Nanobody edits against an ArpU family phage transcriptional regulator

The target was an ArpU family phage transcriptional regulator from Aerococcus christensenii, possibly a single domain of it.

Target sequence: MLDLINEKQTIASVTAFLKEYATIKRLSGIIGKVTTDYSFLPSSVPSSSDGPMFRILERREKAQNQVKAIHEAFELLSEEGKELLRLKFTIEPKMTDENIAYRLGVSSASYYRLLKKYKIQFAEAYKGGELLVFKE

Starting nanobody, numbered sequentially along the chain: EVQLVESGGGLVQPGGSLRLSCAASGFTFKNYLMSWVRQAPGKGLEWVSYIAGYGTKTNYADSVKGRFTISRDNSKNTLYLQMNSLRAEDTASYYCARISVSRNTFDVWGQGTLVTVSS

In silico complex, binder last:
Amino acid sequence: MLDLINEKQTIASVTAFLKEYATIKRLSGIIGKVTTDYSFLPSSVPSSSDGPMFRILERREKAQNQVKAIHEAFELLSEEGKELLRLKFTIEPKMTDENIAYRLGVSSASYYRLLKKYKIQFAEAYKGGELLVFKE
Amino acid sequence: EVQLVESGGGLVQPGGSLRLSCAASGFTFKNYLMSWVRQAPGKGLEWVSYIAGYGTKTNYADSVKGRFTISRDNSKNTLYLQMNSLRAEDTASYYCARISVSRNTFDVWGQGTLVTVSS
Repeated sequence: MLDLINEKQTIASVTAFLKEYATIKRLSGIIGKVTTDYSFLPSSVPSSSDGPMFRILERREKAQNQVKAIHEAFELLSEEGKELLRLKFTIEPKMTDENIAYRLGVSSASYYRLLKKYKIQFAEAYKGGELLVFKE
Repeated sequence: EVQLVESGGGLVQPGGSLRLSCAASGFTFKNYLMSWVRQAPGKGLEWVSYIAGYGTKTNYADSVKGRFTISRDNSKNTLYLQMNSLRAEDTASYYCARISVSRNTFDVWGQGTLVTVSS
């Protein structure tokens, strides 16, 4: 009875999300280079939640929250799961799957089995299951 | 200690409503999918509903769709089941359960709360 998730779709959901890690991390760290030029604004223009500075800060805050949630999810995995996903998705330059398997001391077949397992565990851990795709 | 405690059960007439609560403690509530499961007298367990940790995804058994609403308040560590348009067949003990997707099981259970739907 407890067969709640579509594993293929969940793995795809996690993969698509974590491939964006570098972008999310970069957005979370936007500082110092954002130029707000108030000389273009009339002195009487009221502050607005739709202003360019508000949108930049909103994007940064969203990205900061996402990075925090990714880290929290990694901490819920075993040390092997955390390290495998870190090597696959969060480091630059990117490593090949073969080199990751070698570094972890596992066969290629074991590596792909573990990668699938840890992606599903990440989907469960990230924001209480937000990346899980449920069967209809 | 990880603990789930249900409340809100009782006797209600057909067509009536009840709201069940489940107080959670001893774990980070928002990180877990939660479920309601029921057991009618003399019968096996029947899954009723689940809700994802941030409340953004829910699902229901066909027998309760449109009548029951699962919700959660993560600030109060509490799971809810709003039951409307109750029928005699909804008579059961209702259990709050924590889901472990990786173990494909309910890994923490409450003691249950009895709902009786009767004239």

All structures and binding outcomes here were computed, and none was measured.

Step 1 made G53F in the binder's CDR2, which seemed unfavorable to predicted binding. Gly53 had formed a backbone-to-backbone hydrogen bond with the target's Gly128, and with phenylalanine there the complex could not be modelled reliably. Such a close approach of main chains probably left no room for a ring. The edit was dropped.

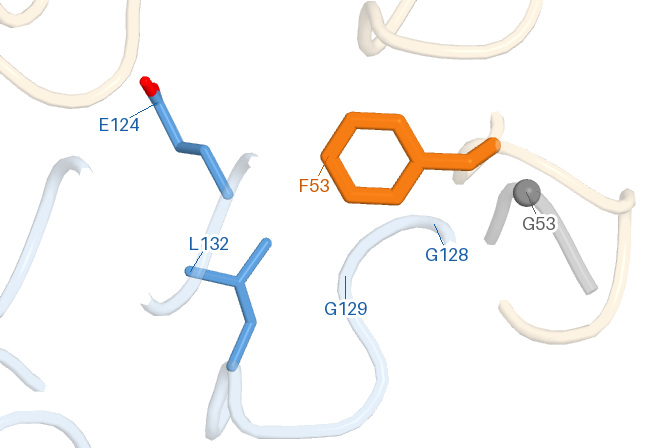
G53F near target Glu124, Gly128, Gly129 and Leu132, with the old side chain gray, the new one orange and target residues blue, as in all close-ups. Each close-up shows one of several predicted models, with close polar atoms joined by dashes; some don't hold up in repeat predictions, and the text doesn't count them.

After N104K in CDR3, step 2, the binder was predicted to hold the target far more tightly than the starting design did. Asn104 had hydrogen-bonded to the backbone of target Leu2. Lys104 bonded to that backbone through its own main chain, lay against Met1 and Leu2, and formed a salt bridge with the target's helical Glu7. Binder Ser102 also gained a hydrogen bond to target Glu124. Lysine's greasy stem and charged tip plausibly suited a site with hydrophobic residues beside an acid. This became the best design so far.

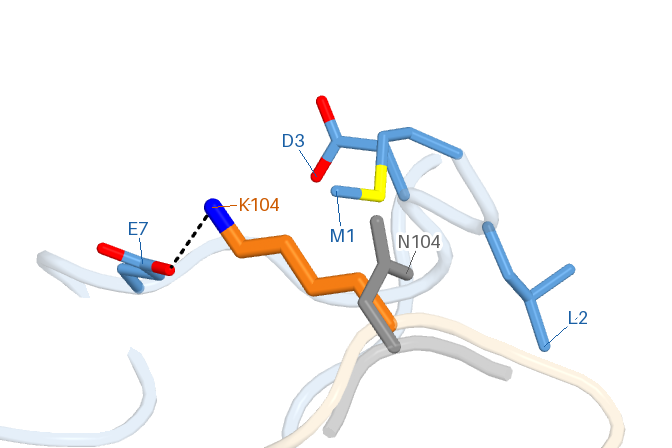
N104K with target Met1, Leu2, Asp3 and Glu7.

For step 3, A52T in CDR2, the call was that predicted binding went up. Ala52 had only grazed target Gly128, whereas Thr52 rested against Phe134, and binder Asn31 gained contact with target Leu76. The larger, branched side chain may have filled space beside the aromatic ring. The edit was kept, and the best design so far now carried A52T/N104K.

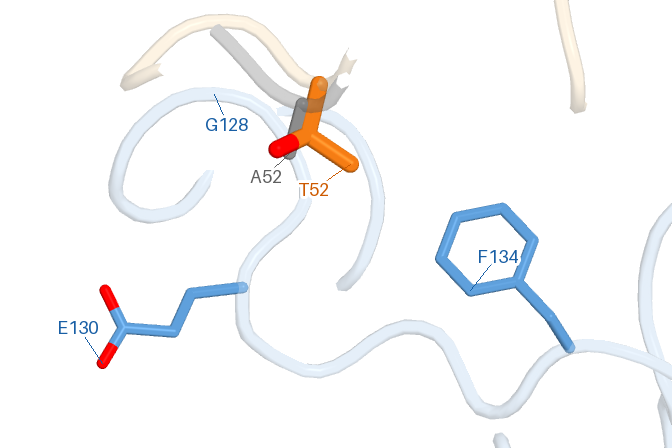
A52T with target Gly128, Glu130 and Phe134.

The bottom line on step 4, Y54D in CDR2, was much poorer predicted binding than in the best design so far. Tyr54 had lain against target Lys127 and Gly128. Asp54 gave up that packing and put a negative charge near target Glu130, while binder Lys57 lost its hydrogen bond to the Leu132 backbone. Repulsion probably compounded the loss of the ring, so tyrosine stayed.

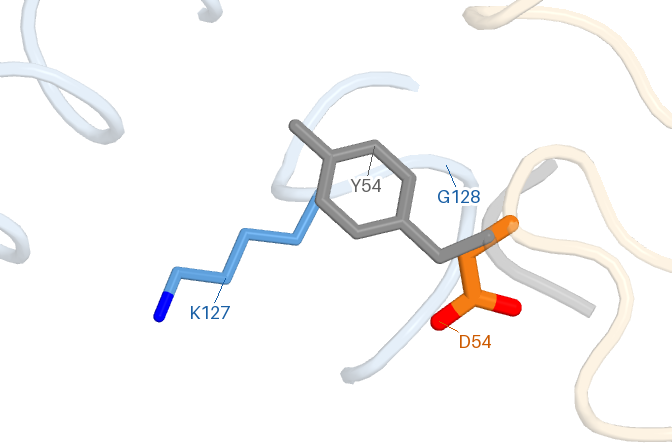
Y54D with target Lys127 and Gly128.

In step 5, S100T in CDR3 appeared to weaken modelled binding. Serine and threonine both just brushed target Glu124, so the contacts did not explain the loss. Ser100 was retained.

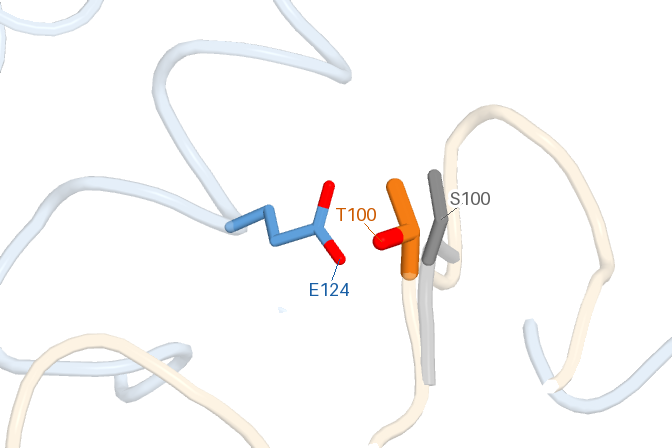
S100T with target Glu124.

With T105V in CDR3, step 6, the binder was expected to hold on about as tightly as the best design so far. Both side chains made only glancing contact with target Leu2, which suggested that the threonine hydroxyl contributed little there. The edit was not adopted.

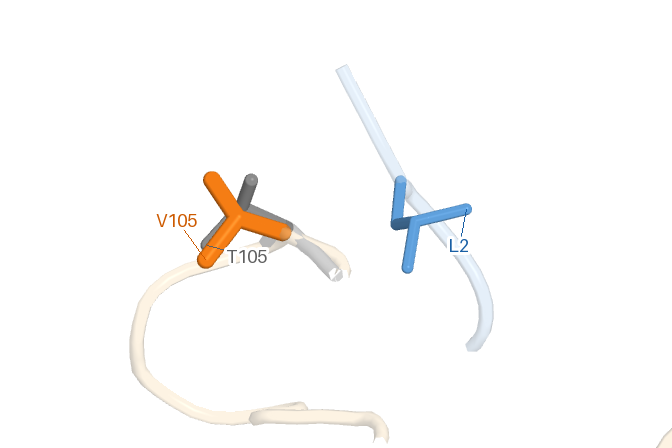
T105V with target Leu2.

The call on step 7, L33P in CDR1, was a steep fall in predicted binding. Leu33 had nestled against target Leu132 and Phe134, a hydrophobic pair in the C-terminal loop, and the proline variant gave no trustworthy binding arrangement. Proline has less reach and restricts the backbone, and either could have been responsible. Leucine stayed.

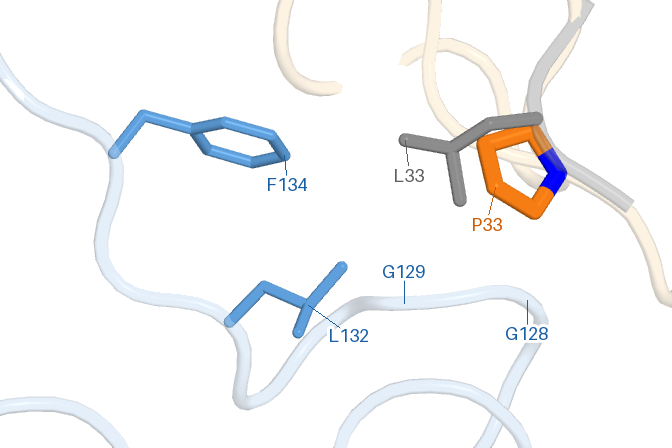
L33P with target Gly128, Gly129, Leu132 and Phe134.

Step 8, V101S in CDR3, came down to far poorer predicted binding. Val101 had sat against target Ile5, Glu124 and Leu132, where the two ends of the target chain met, and its backbone had hydrogen-bonded to Glu124. With serine, the placement of the binder became uncertain. A small polar group was probably a poor substitute in this largely hydrophobic spot, and the edit was discarded.

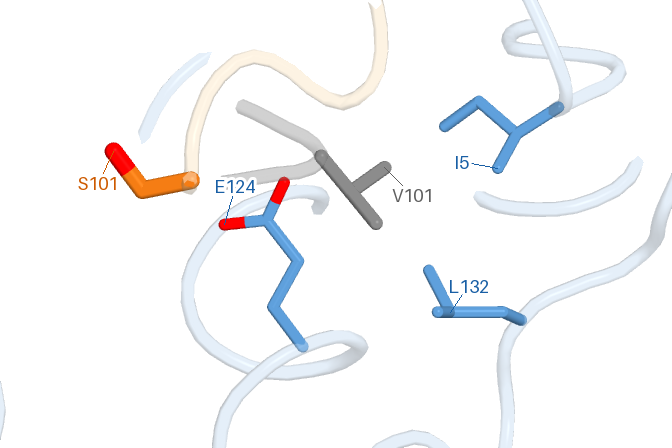
V101S with target Ile5, Glu124 and Leu132.

At step 9, K104M looked unfavorable to computed binding. Met104 preserved the main-chain hydrogen bond with target Leu2 and lay along Met1, Leu2 and Asp3, but it could not form the salt bridge with Glu7. Since methionine roughly mimics lysine's stem, this pointed to a real contribution from the charge. Lys104 remained.

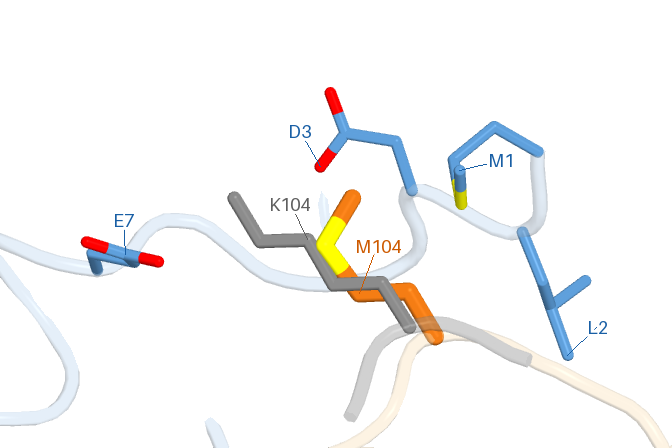
K104M with target Met1, Leu2, Asp3 and Glu7.

After T52P in step 10, the binder was predicted to grip much more loosely than the best design so far. Pro52 still met target Phe134, as threonine had, but binder Lys57 lost its hydrogen bond to the backbone of target Leu132. Proline may have distorted CDR2, so that keeping the local contact was not enough. Thr52 was kept.

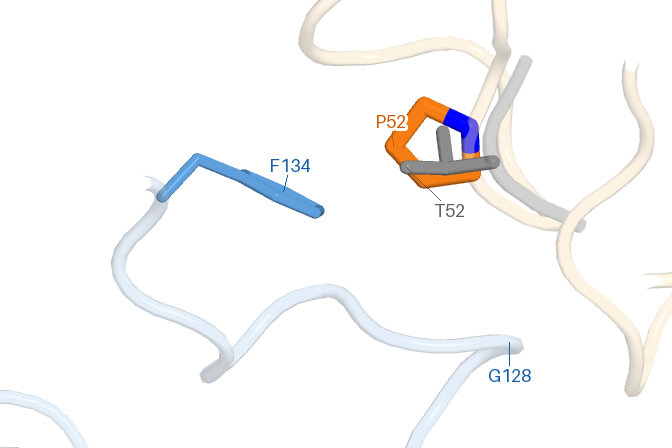
T52P with target Gly128 and Phe134.

For S102D in CDR3, step 11, predicted binding was sharply down. Ser102 had hydrogen-bonded to target Glu124 through both its backbone and its hydroxyl, and no dependable complex emerged with aspartate. Replacing a hydrogen-bond donor with a carboxylate next to another carboxylate was the likely trouble. Serine stayed.

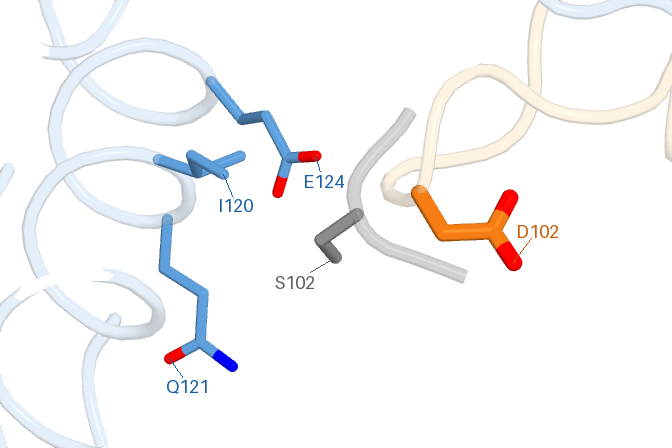
S102D with target Ile120, Gln121 and Glu124.

The verdict on step 12, N31I in CDR1, was poorer predicted binding. Isoleucine lay against the target's helical Leu76 just as asparagine had. A greasier partner for leucine might have seemed attractive, but it added no new contact, and the reason for the decline was unclear. The edit was set aside.

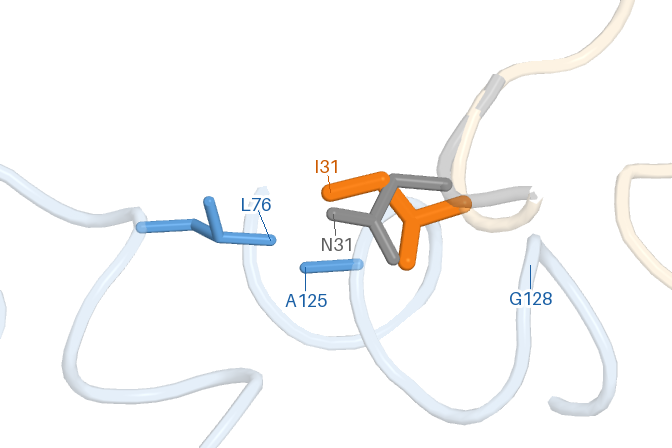
N31I with target Leu76, Ala125 and Gly128.

In step 13, Y54V seemed to work against predicted binding. Val54 kept tyrosine's contact with target Lys127 but touched Glu130 in place of Gly128. The loss was smaller than with aspartate, consistent with valine lacking the ring's broad surface but bringing no repulsive charge. Tyr54 remained.

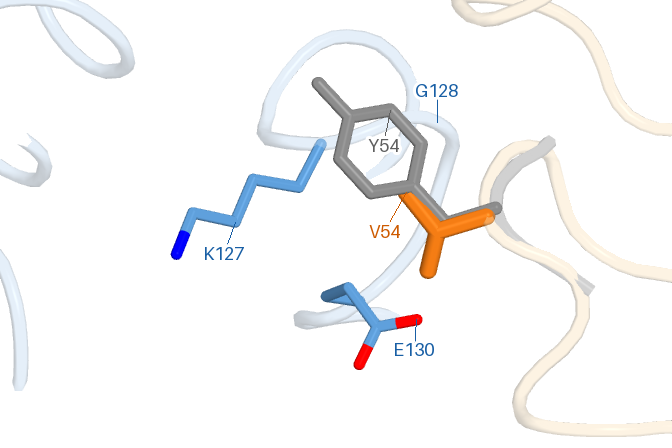
Y54V with target Lys127, Gly128 and Glu130.

With Y54F in step 14, the modelled hold on the target was about the same as that of the best design so far. Phe54 lay against target Lys127 and Gly128 as tyrosine had. Taken with the aspartate and valine results, this suggested that the ring mattered and the hydroxyl was dispensable. With nothing gained, tyrosine was kept.

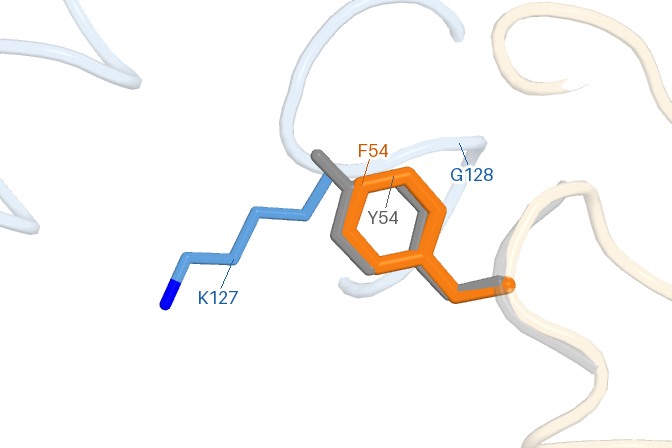
Y54F with target Lys127 and Gly128.

The call for step 15, K104V, was a large drop in predicted binding. Val104 still touched target Leu2 but lost both the main-chain hydrogen bond to it and the salt bridge with Glu7. Elsewhere, binder Ile99 lost its packing against target Leu4, and Val101 its packing against Glu124. New contacts from binder Leu33 and Ser100 to target Glu124, and from binder Ser102 to target Ile120, did not compensate. Valine fared worse than methionine, perhaps because a short, branched residue preserved neither lysine's reach nor its backbone geometry. The edit was rejected.

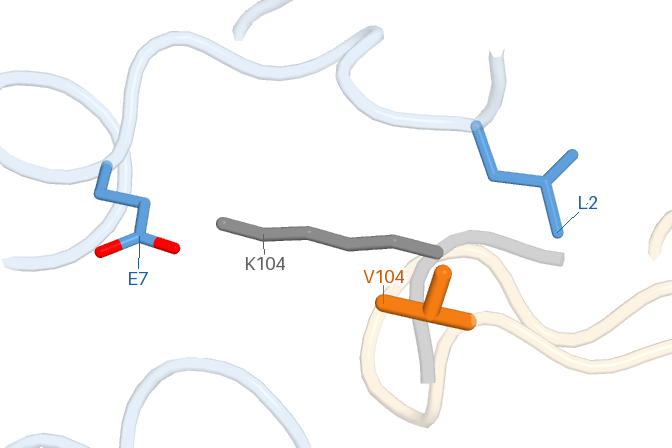
K104V with target Leu2 and Glu7.

The bottom line on step 16, S100G, was far poorer predicted binding. Ser100 had only skimmed target Glu124 and Gly100 made no lasting contact, yet the whole binder shifted. Binder Asn31 left target Leu76 for a backbone hydrogen bond with Gly128, binder Thr52 picked up target Gly129, and binder Val101 reached target Leu76. Binder Leu33 and Ile99 lost target Phe134 and Leu4, respectively. Since threonine had also done worse here, serine may have helped shape CDR3, with glycine too flexible and threonine too bulky. Ser100 stayed.

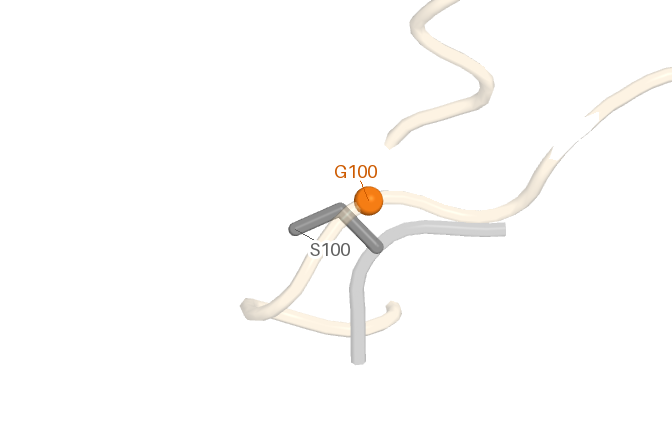
S100G, with the old binder laid onto the new pose and no target residue near enough to be drawn.

The best design overall was A52T/N104K. It was predicted to bind far better than the starting nanobody, with a confidently modelled interface.

Final sequence: EVQLVESGGGLVQPGGSLRLSCAASGFTFKNYLMSWVRQAPGKGLEWVSYITGYGTKTNYADSVKGRFTISRDNSKNTLYLQMNSLRAEDTASYYCARISVSRKTFDVWGQGTLVTVSS

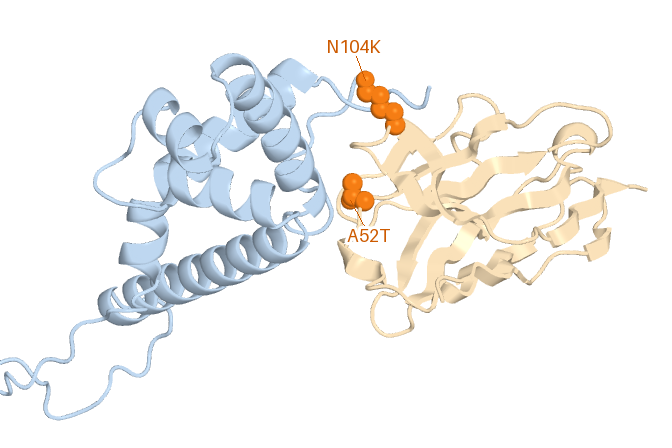
The whole final complex, with the target pale blue, the binder pale orange and the side chains that differ from the start as orange spheres.

The predictions favored a binder that engaged both ends of the target chain. In CDR3, they favored a long, positively charged residue at 104 to lie along target Leu2 and reach Glu7. They also favored hydrophobic valine at 101 against target Ile5 and Leu132, and serine at 102 to donate hydrogen bonds to Glu124. Serine was preferred at 100 despite its slight contact, while 105 tolerated valine.

Along the target's C-terminal loop, the predictions favored binder Leu33 against Leu132 and Phe134, and threonine at 52 beside Phe134. They preferred glycine at 53 for the close backbone approach to target Gly128, and an aromatic ring at 54 over Lys127 and Gly128.

Other contacts in the final model went untested. Binder Lys30 paired with target Glu72, binder Tyr50 met target Leu4 and Phe134, and binder Lys57 bonded to the target's Leu132 backbone while resting against Phe134. Binder Ile99 covered target Leu2 and Leu4, and binder Phe106 also met Leu2.

The predictions argued against acidic binder residues near target Glu124 or Glu130, proline at 33 or 52, bulk at 53, a small polar residue at 101 and an uncharged one at 104. They also disfavored glycine or threonine at 100, and isoleucine in place of Asn31.